Mutating a minibinder against a DUF1643 protein

The starting design is a 70-residue minibinder that lays two helices against a surface made mostly of loops. Its target is a DUF1643 domain-containing protein from Rossellomorea marisflavi, possibly just one domain of it. All structures and effects on binding here are computed, not measured.

Target: MIAMQWNPDEHVRTQLNHDHSERYLLSCRWDEEKSGITFVFAHPPYGDEHLVGSTLRTCVDWAKEWGYGMMEAVSLIPELMVEPFYIVEPLEEQMETNDAHIIRSVQGAQRVVFAWGEKGSYLPKRVDKVKALVPEEKVFCLPGIGDVL

Starting design: MKERFSKILAKIKAVARKNSGNSLKLAQAYDIYDEHFDFAMEYIKTGGKIALARIDAVFARYLARIKALE

The predicted pose of the binder on its target:
């Protein structure tokens, strides 16, 4: 992963749990007058308020190209560093805070991108829950790609 | 073998937490994490058919990089 600085016009905020092992939200705004787009990942890609990884850099660049002024990153599960051997469906009560961030982000967004890729196959209940939270008219689709990135 | 992968991840998590106030070192911890995730996926996809000597060498490199961040 190549870490880069955010551009000077990109204003980034994050919401983390107490010990910073989980991230519920990263938001990046560059144009106050344009609508927002939300990306839902399987788990949080690297980024903080100072540096950005390639995944979030790409998503922000796509959001700019698509005409949005803000990008929000939320996730099926909030754990920052998962291991493939031990990805398990979380208990619903453990997701209360994370789901609240997803709901708020979806409510404020014009479009929502399902960006969990193949990792969603490890978390079918989380995928079903999040799909049920997103109104069909907000689901972002690219021609020839479908509704999951 | 799963336990060895989990031990490496636990060490990566520890150095990431220790360096939460140092964005450059935190990014370096995430570089190790990404490589570890990919290697674990290779191990799963091959049904564990990776030479033990290769696993030992990869984990030794991870441990050296982790130690540099401590």
């Amino acid at each position: 992963m190549i870490a880069m600085q955010w551009n000077p016009d990109e204003h980034v905020r994050t919401q983390l749990n107490h010990d910073h092992s989980e991230r519920y939200l990263l938001s990046c705004r560059w144009d106050e007058e344009k609508s927002g787009i939300t990306f839902v990942f399987a788990h949080p890609p690297y980024g903080d308020e100072h540096l950005v990884g390639s995944t979030l850099r790409t998503c922000v660049d796509w959001a700019k190209e698509w005409g949005y002024g803000m990008m929000e990153a939320v996730s099926l599960i909030p754990e920052l560093m998962v291991e493939p051997f031990y990805i398990v469906e979380p208990l619903e009560e453990q997701m209360e805070t994370n789901d609240a961030h997803i709901i708020r982000s979806v409510q404020g967004a014009q479009r929502v991108v399902f960006a969990w890729g193949e990792k969603g196959s490890y978390l079918p209940k989380r995928v079903d829950k999040v799909k049920a939270l997103v109104p069909e008219e907000k689901v972002f689709c690219l021609p020839g790609i479908g509704d999951v990135l | 073998m799963k336990e060895r992968f989990s031990k490496i991840l636990a060490k990566i998590k520890a150095v990431a937490r220790k360096n939460s106030g140092n964005s450059l070192k935190l990014a370096q911890a995430y570089d190790i994490y990404d490589e570890h995730f990919d290697f674990a996926m290779e191990y799963i996809k091959t049904g564990g058919k990776i030479a033990l000597a290769r696993i030992d060498a990869v984990f030794a490199r991870y441990l050296a990089r982790i130690k540099a961040l401590e």

Binder helix 1 follows the target loop from Glu79 to Tyr86. Helix 2 meets the same loop and also reaches target Met1, Tyr46, Asp48, Leu51 and Lys119. Each step mutates the running best, initially this design, and is compared with it.

Step 1, Leu9Tyr/Tyr30Ile, is predicted to weaken binding. In helix 1, Tyr9 keeps leucine's contact with target Glu83, adds Met81 and Val82, and hydrogen-bonds to the Met81 backbone. In helix 2, the smaller Ile30 keeps target Tyr46 but gives up Leu80 and Met81. Binder Lys13 also loses its salt bridge to target Glu79. The losses may outweigh the gains, though neither mutation is isolated.

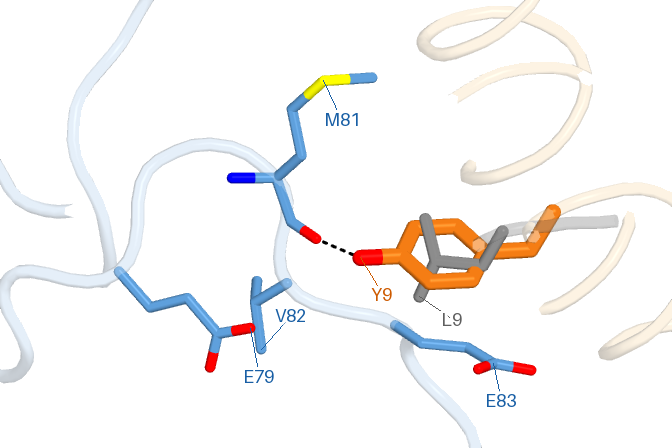
Leu9Tyr near target Glu79, Met81, Val82 and Glu83, with the old side chain gray, the new one orange and target residues blue. Here and below, any dashes link polar atoms that lie close in one sampled model; the discussion ignores those that don't recur across predictions.

Step 2, Tyr33Leu, scores far below the running best. Tyr33, in helix 2, rests against target Met81 and Val82 and hydrogen-bonds to the Val82 backbone. With leucine, the binder cannot be placed reliably. A shorter side chain with no polar group probably cannot anchor this loop.

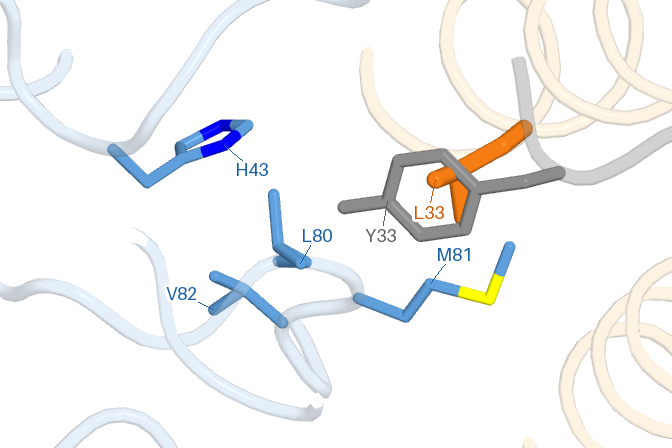
Tyr33Leu beside target His43, Leu80, Met81 and Val82.

Step 3, Tyr33Arg/Ala40Leu, is predicted to impair binding severely. It replaces the same tyrosine and enlarges the helix 2 alanine that lies against target Pro84. The binder's placement is again uncertain, so there are no new contacts to interpret.

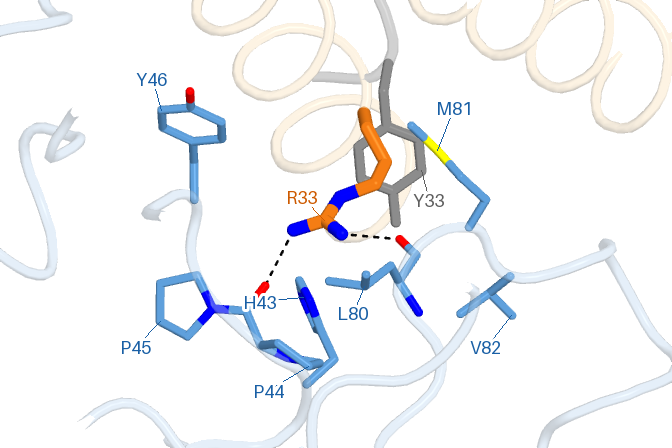
Tyr33Arg with target His43, Tyr46, Met81 and Val82.

Step 4, Leu9Phe/Tyr30Leu, scores level with the running best. Phe9 adds target Pro84 to its Glu83 contact, while Leu30 keeps Tyr46 and Met81 but loses Leu80. Binder Lys13 switches its salt bridge from target Glu79 to Glu83. Unlike isoleucine, leucine at 30 still reaches that methionine, which may help explain why this pair is tolerated.

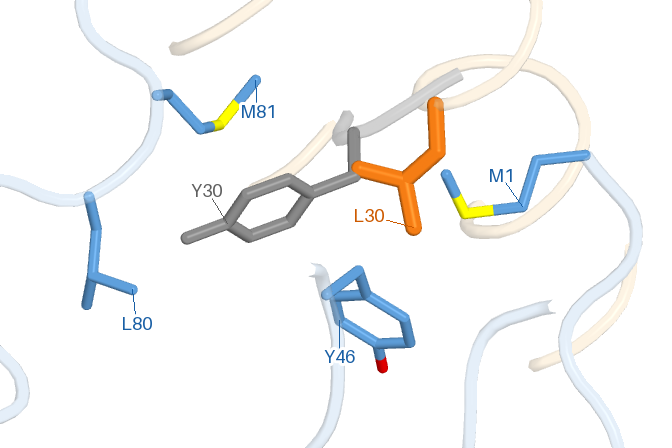
Tyr30Leu among target Tyr46, Leu80 and Met81.

Step 5, Ala40Ile, is expected to reduce affinity. Isoleucine touches target Phe85 as well as Pro84, but binder Ser6 and Ser23 lose their hydrogen bonds to target Glu83 and Asp48. A branched side chain in this close approach may nudge the helices out of position.

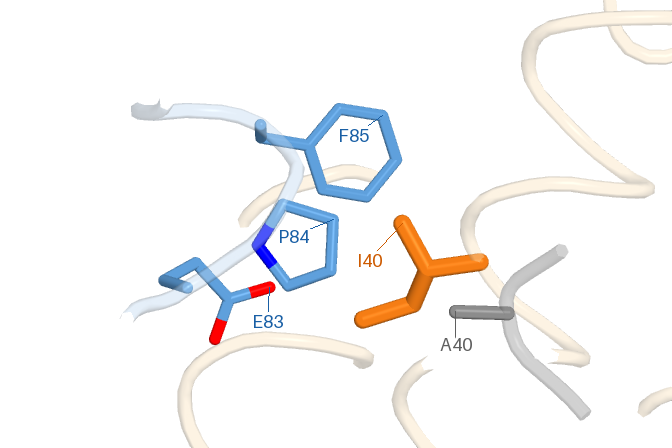
Ala40Ile against target Pro84 and Phe85.

Step 6, Leu26Glu, is predicted to be harmless. The helix 2 glutamate lies against target Tyr46 as leucine did, despite bringing a like charge near Asp48. The same two serine hydrogen bonds vanish here, so their loss alone does not explain step 5.

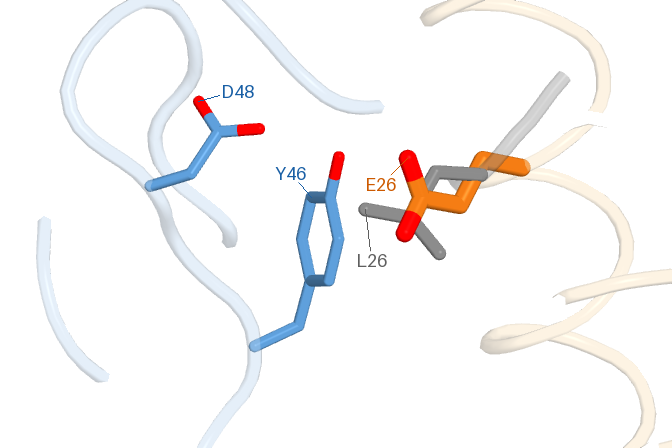
Leu26Glu near target Tyr46 and Asp48.

Step 7, Lys13Gln/Ser23Asn, leaves predicted binding about unchanged. Gln13, in helix 1, loses the salt bridge to target Glu79 but still touches Met81 and hydrogen-bonds to its backbone. Asn23, early in helix 2, trades the hydrogen bond to target Asp48 for contact with His50 and keeps Leu51. Neither acidic partner appears essential.

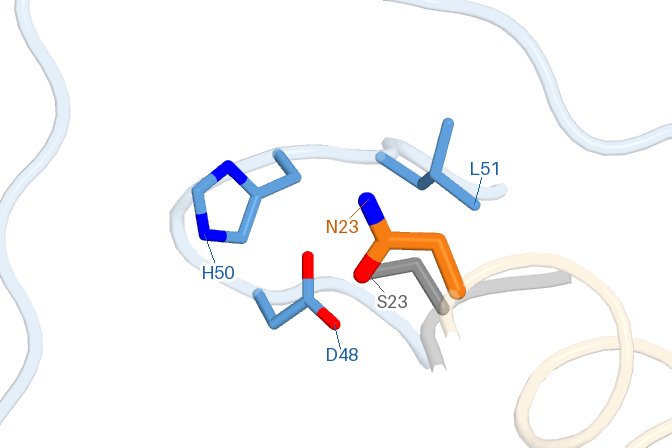
Ser23Asn beside target Asp48, His50 and Leu51.

Step 8, Lys2Ile/Lys13Pro, is predicted to be harmful. Lys2 lay along target Phe85 and Tyr86 and Lys13 held Glu79 and Met81, but the mutant has no dependable placement. Proline lacks the backbone hydrogen a helix needs and is the likelier cause, though Ile2 may contribute.

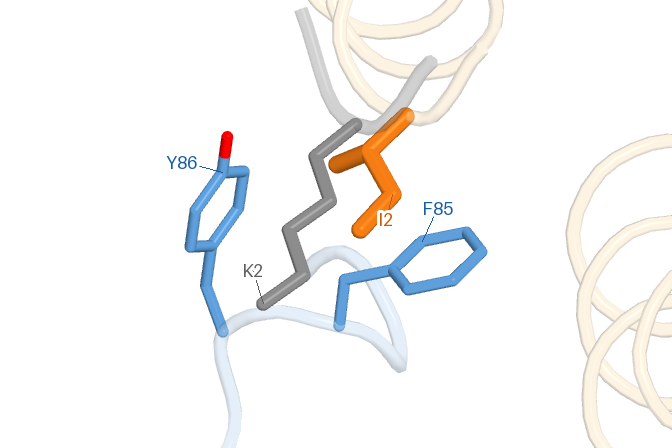
Lys2Ile next to target Phe85 and Tyr86.

Step 9, Lys13Leu, scores below the running best. Leucine keeps the contact with target Met81 but loses both the Glu79 salt bridge and the hydrogen bond to the Met81 backbone. Since glutamine kept that bond and was tolerated, a polar tip may matter more here than charge.

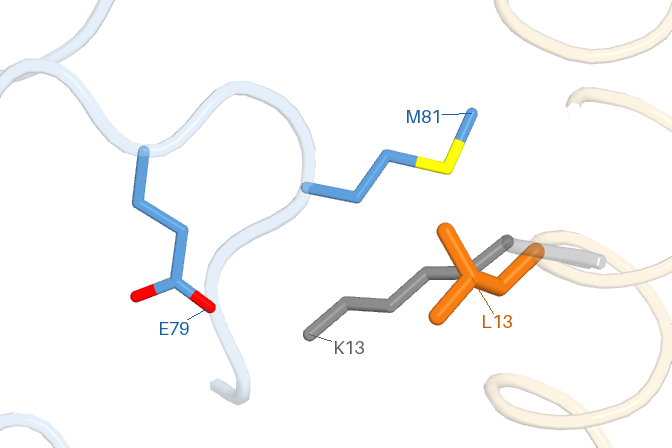
Lys13Leu with target Glu79 and Met81.

Step 10, Ser6Glu/Tyr30Trp, is expected to leave affinity much as it is. In helix 1, Glu6 hydrogen-bonds to and rests on target Tyr86, replacing serine's bond to Glu83. Trp30 covers target Tyr46, Leu80 and Met81 just as tyrosine does, so the larger ring seems to fit without adding much.

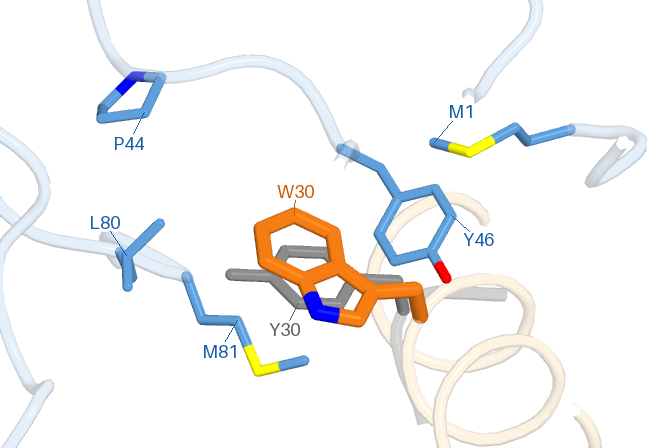
Tyr30Trp among target Tyr46, Leu80 and Met81.

Step 11, Phe37Leu, is predicted to be neutral. This helix 2 position keeps target Pro84 and exchanges Lys119 for Val82. An aromatic ring appears unnecessary here.

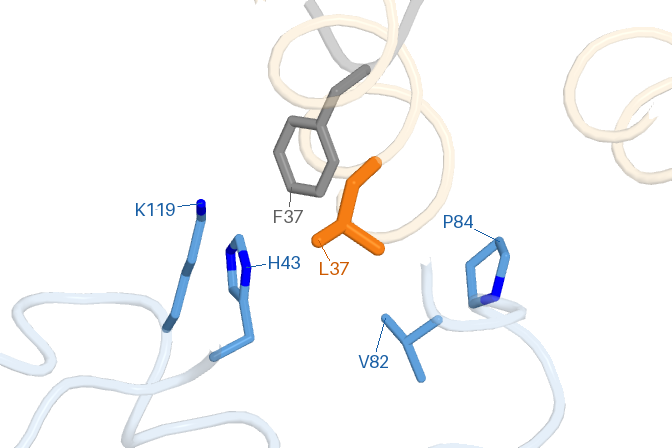
Phe37Leu near target Val82, Pro84 and Lys119.

Step 12, Leu24Glu/Leu26Met, scores about the same as the running best. Leu24 only grazed target Leu51, and glutamate finds no lasting partner. Met26 brushes target Tyr46 more lightly than leucine did, while binder Lys45 gains a salt bridge to target Glu118. Both mutated helix 2 positions look peripheral.

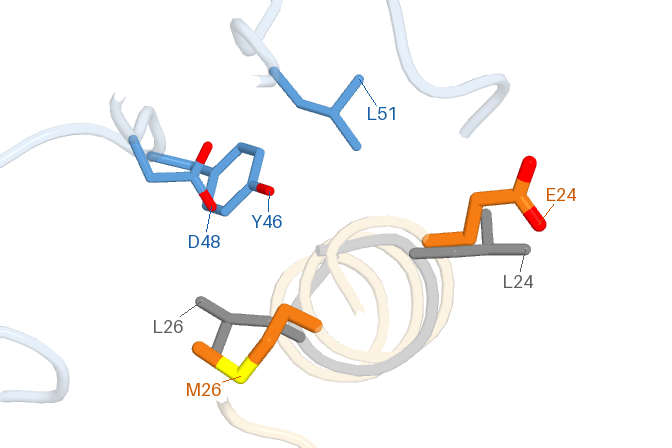
Leu24Glu/Leu26Met beside target Tyr46, Asp48 and Leu51.

Step 13, Tyr33Arg alone, is predicted to impair binding. Arginine still touches target Met81, but hydrogen-bonds to the backbones of Pro44 and Leu80 instead of Val82. Binder Lys13 loses its salt bridge to target Glu79, and binder Ala16 leaves Met81. The new bonds apparently cannot replace tyrosine's fit. The drop is smaller than in step 3, suggesting that Leu40 added to the damage there.

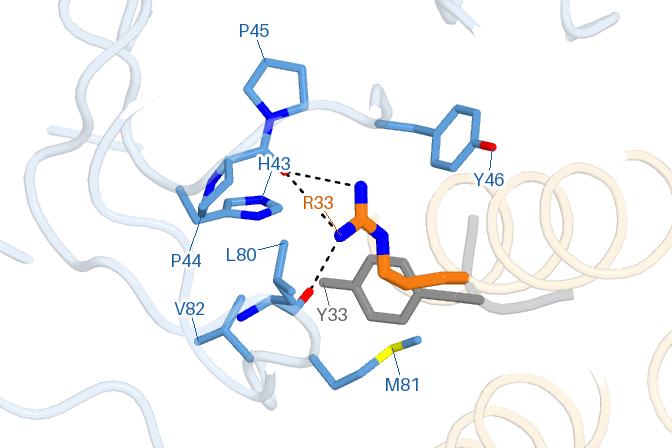
Tyr33Arg with target Pro44, Leu80, Met81 and Val82.

Step 14, Asp31Glu, is predicted to improve binding and becomes the running best. Asp31, in helix 2, touched target Met1 and hydrogen-bonded to its backbone. Glutamate only skims that residue, and binder Ser6 loses its bond to target Glu83. The contacts do not explain the gain, although glutamate generally suits a helix better than aspartate.

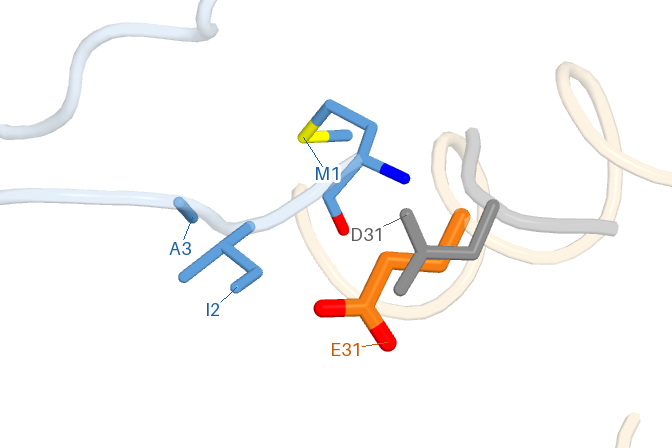
Asp31Glu near target Met1, Ile2 and Ala3.

Step 15, Ile12Leu/Ser20Ile, is expected to enhance affinity, and both mutations are carried forward alongside Glu31. Leu12, in helix 1, meets target Met81 as isoleucine did. In the loop between the helices, Ser20 had no regular partner, whereas Ile20 rests on target His20. Binder Arg17 gains a salt bridge to target Asp19, binder Ser23 adds a backbone hydrogen bond to target Tyr46, and binder Ser6 recovers its bond. A wider interface may account for the gain, but neither mutation can be credited alone.

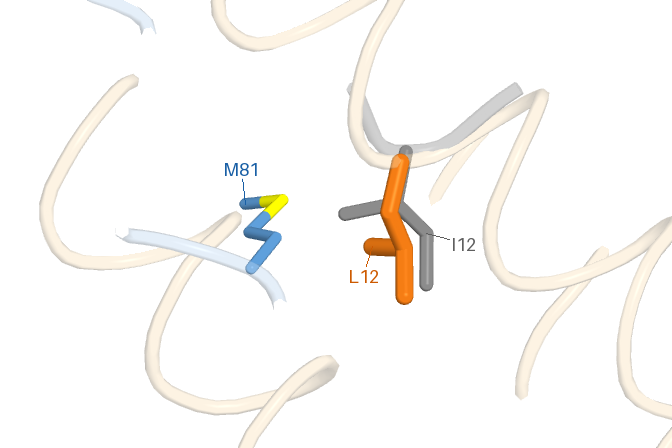
Ile12Leu against target Met81.

Step 16, Phe37Glu, makes little difference to predicted binding. Phenylalanine now lies against target Pro84, Ile87 and Lys119. Glutamate gives up the first two but forms a salt bridge with Lys119 and a hydrogen bond to target His43. Polar contacts seem to compensate for the lost nonpolar ones.

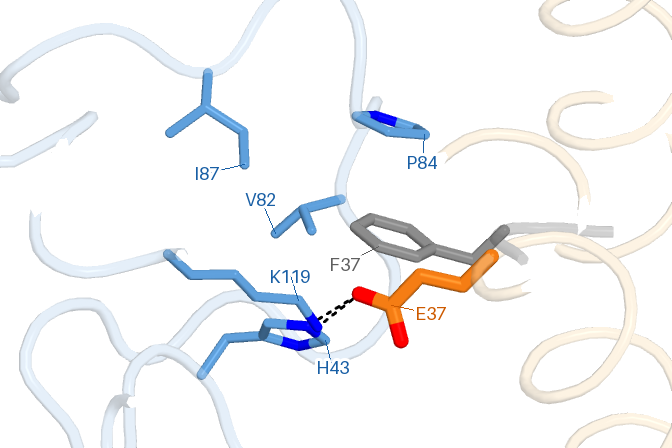
Phe37Glu among target His43, Pro84, Ile87 and Lys119.

Step 17, Ser23Arg, is predicted to weaken binding sharply. Arginine touches target His50 and Leu51, but serine's hydrogen bond to Asp48 and its backbone bond to Tyr46 are gone, and no salt bridge replaces them. Asparagine made similar contacts at no apparent cost in the earlier design, so arginine's bulk or charge, or the loss of the newer backbone bond, may be responsible.

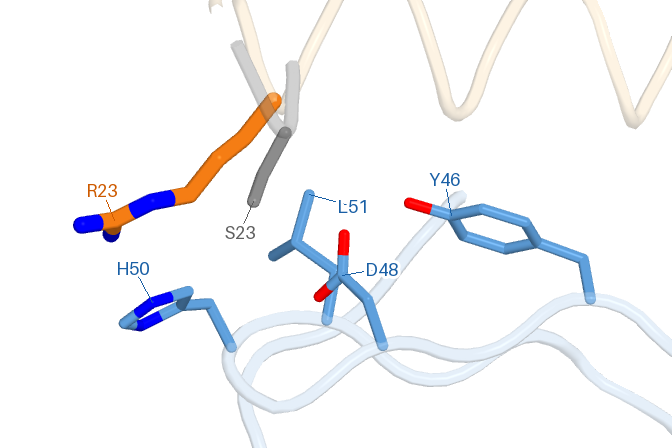
Ser23Arg beside target Tyr46, Asp48, His50 and Leu51.

The best design overall carries Ile12Leu/Ser20Ile/Asp31Glu. It scores far above the start, and its interface is predicted with confidence.

Final design: MKERFSKILAKLKAVARKNIGNSLKLAQAYEIYDEHFDFAMEYIKTGGKIALARIDAVFARYLARIKALE

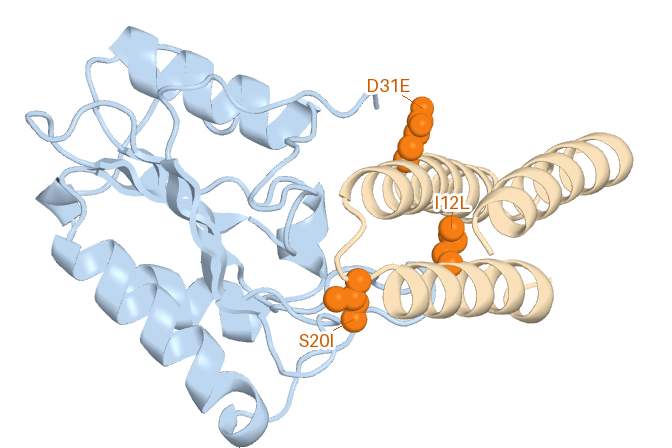
The final complex, with the target pale blue, the binder pale orange and the side chains that differ from the start as orange spheres.

Against this target, the predictions favor a binder that covers the loop from Leu80 to Phe85. Binder Leu9, Leu12, Lys13, Tyr30 and Tyr33 surround target Met81, while binder Lys2, Phe5, Tyr43 and Ile44 meet target Phe85. Binder position 33 does best with tyrosine, which combines a ring with a hydrogen bond to the target's Val82 backbone. Position 13 favors a long polar side chain, and position 30 a large, mostly nonpolar one that reaches both target Tyr46 and Met81. Positions 23 and 40 are safest small, with serine by target Asp48 and alanine on target Pro84.

The predictions also favor glutamate at binder position 31, and Leu12 together with Ile20, a pair that extends the interface toward target Asp19 and His20. Positions 24, 26 and 37 accept either nonpolar or acidic side chains. The changes to avoid are replacing Tyr33, leucine or proline at 13, bulk at 40 and arginine at 23.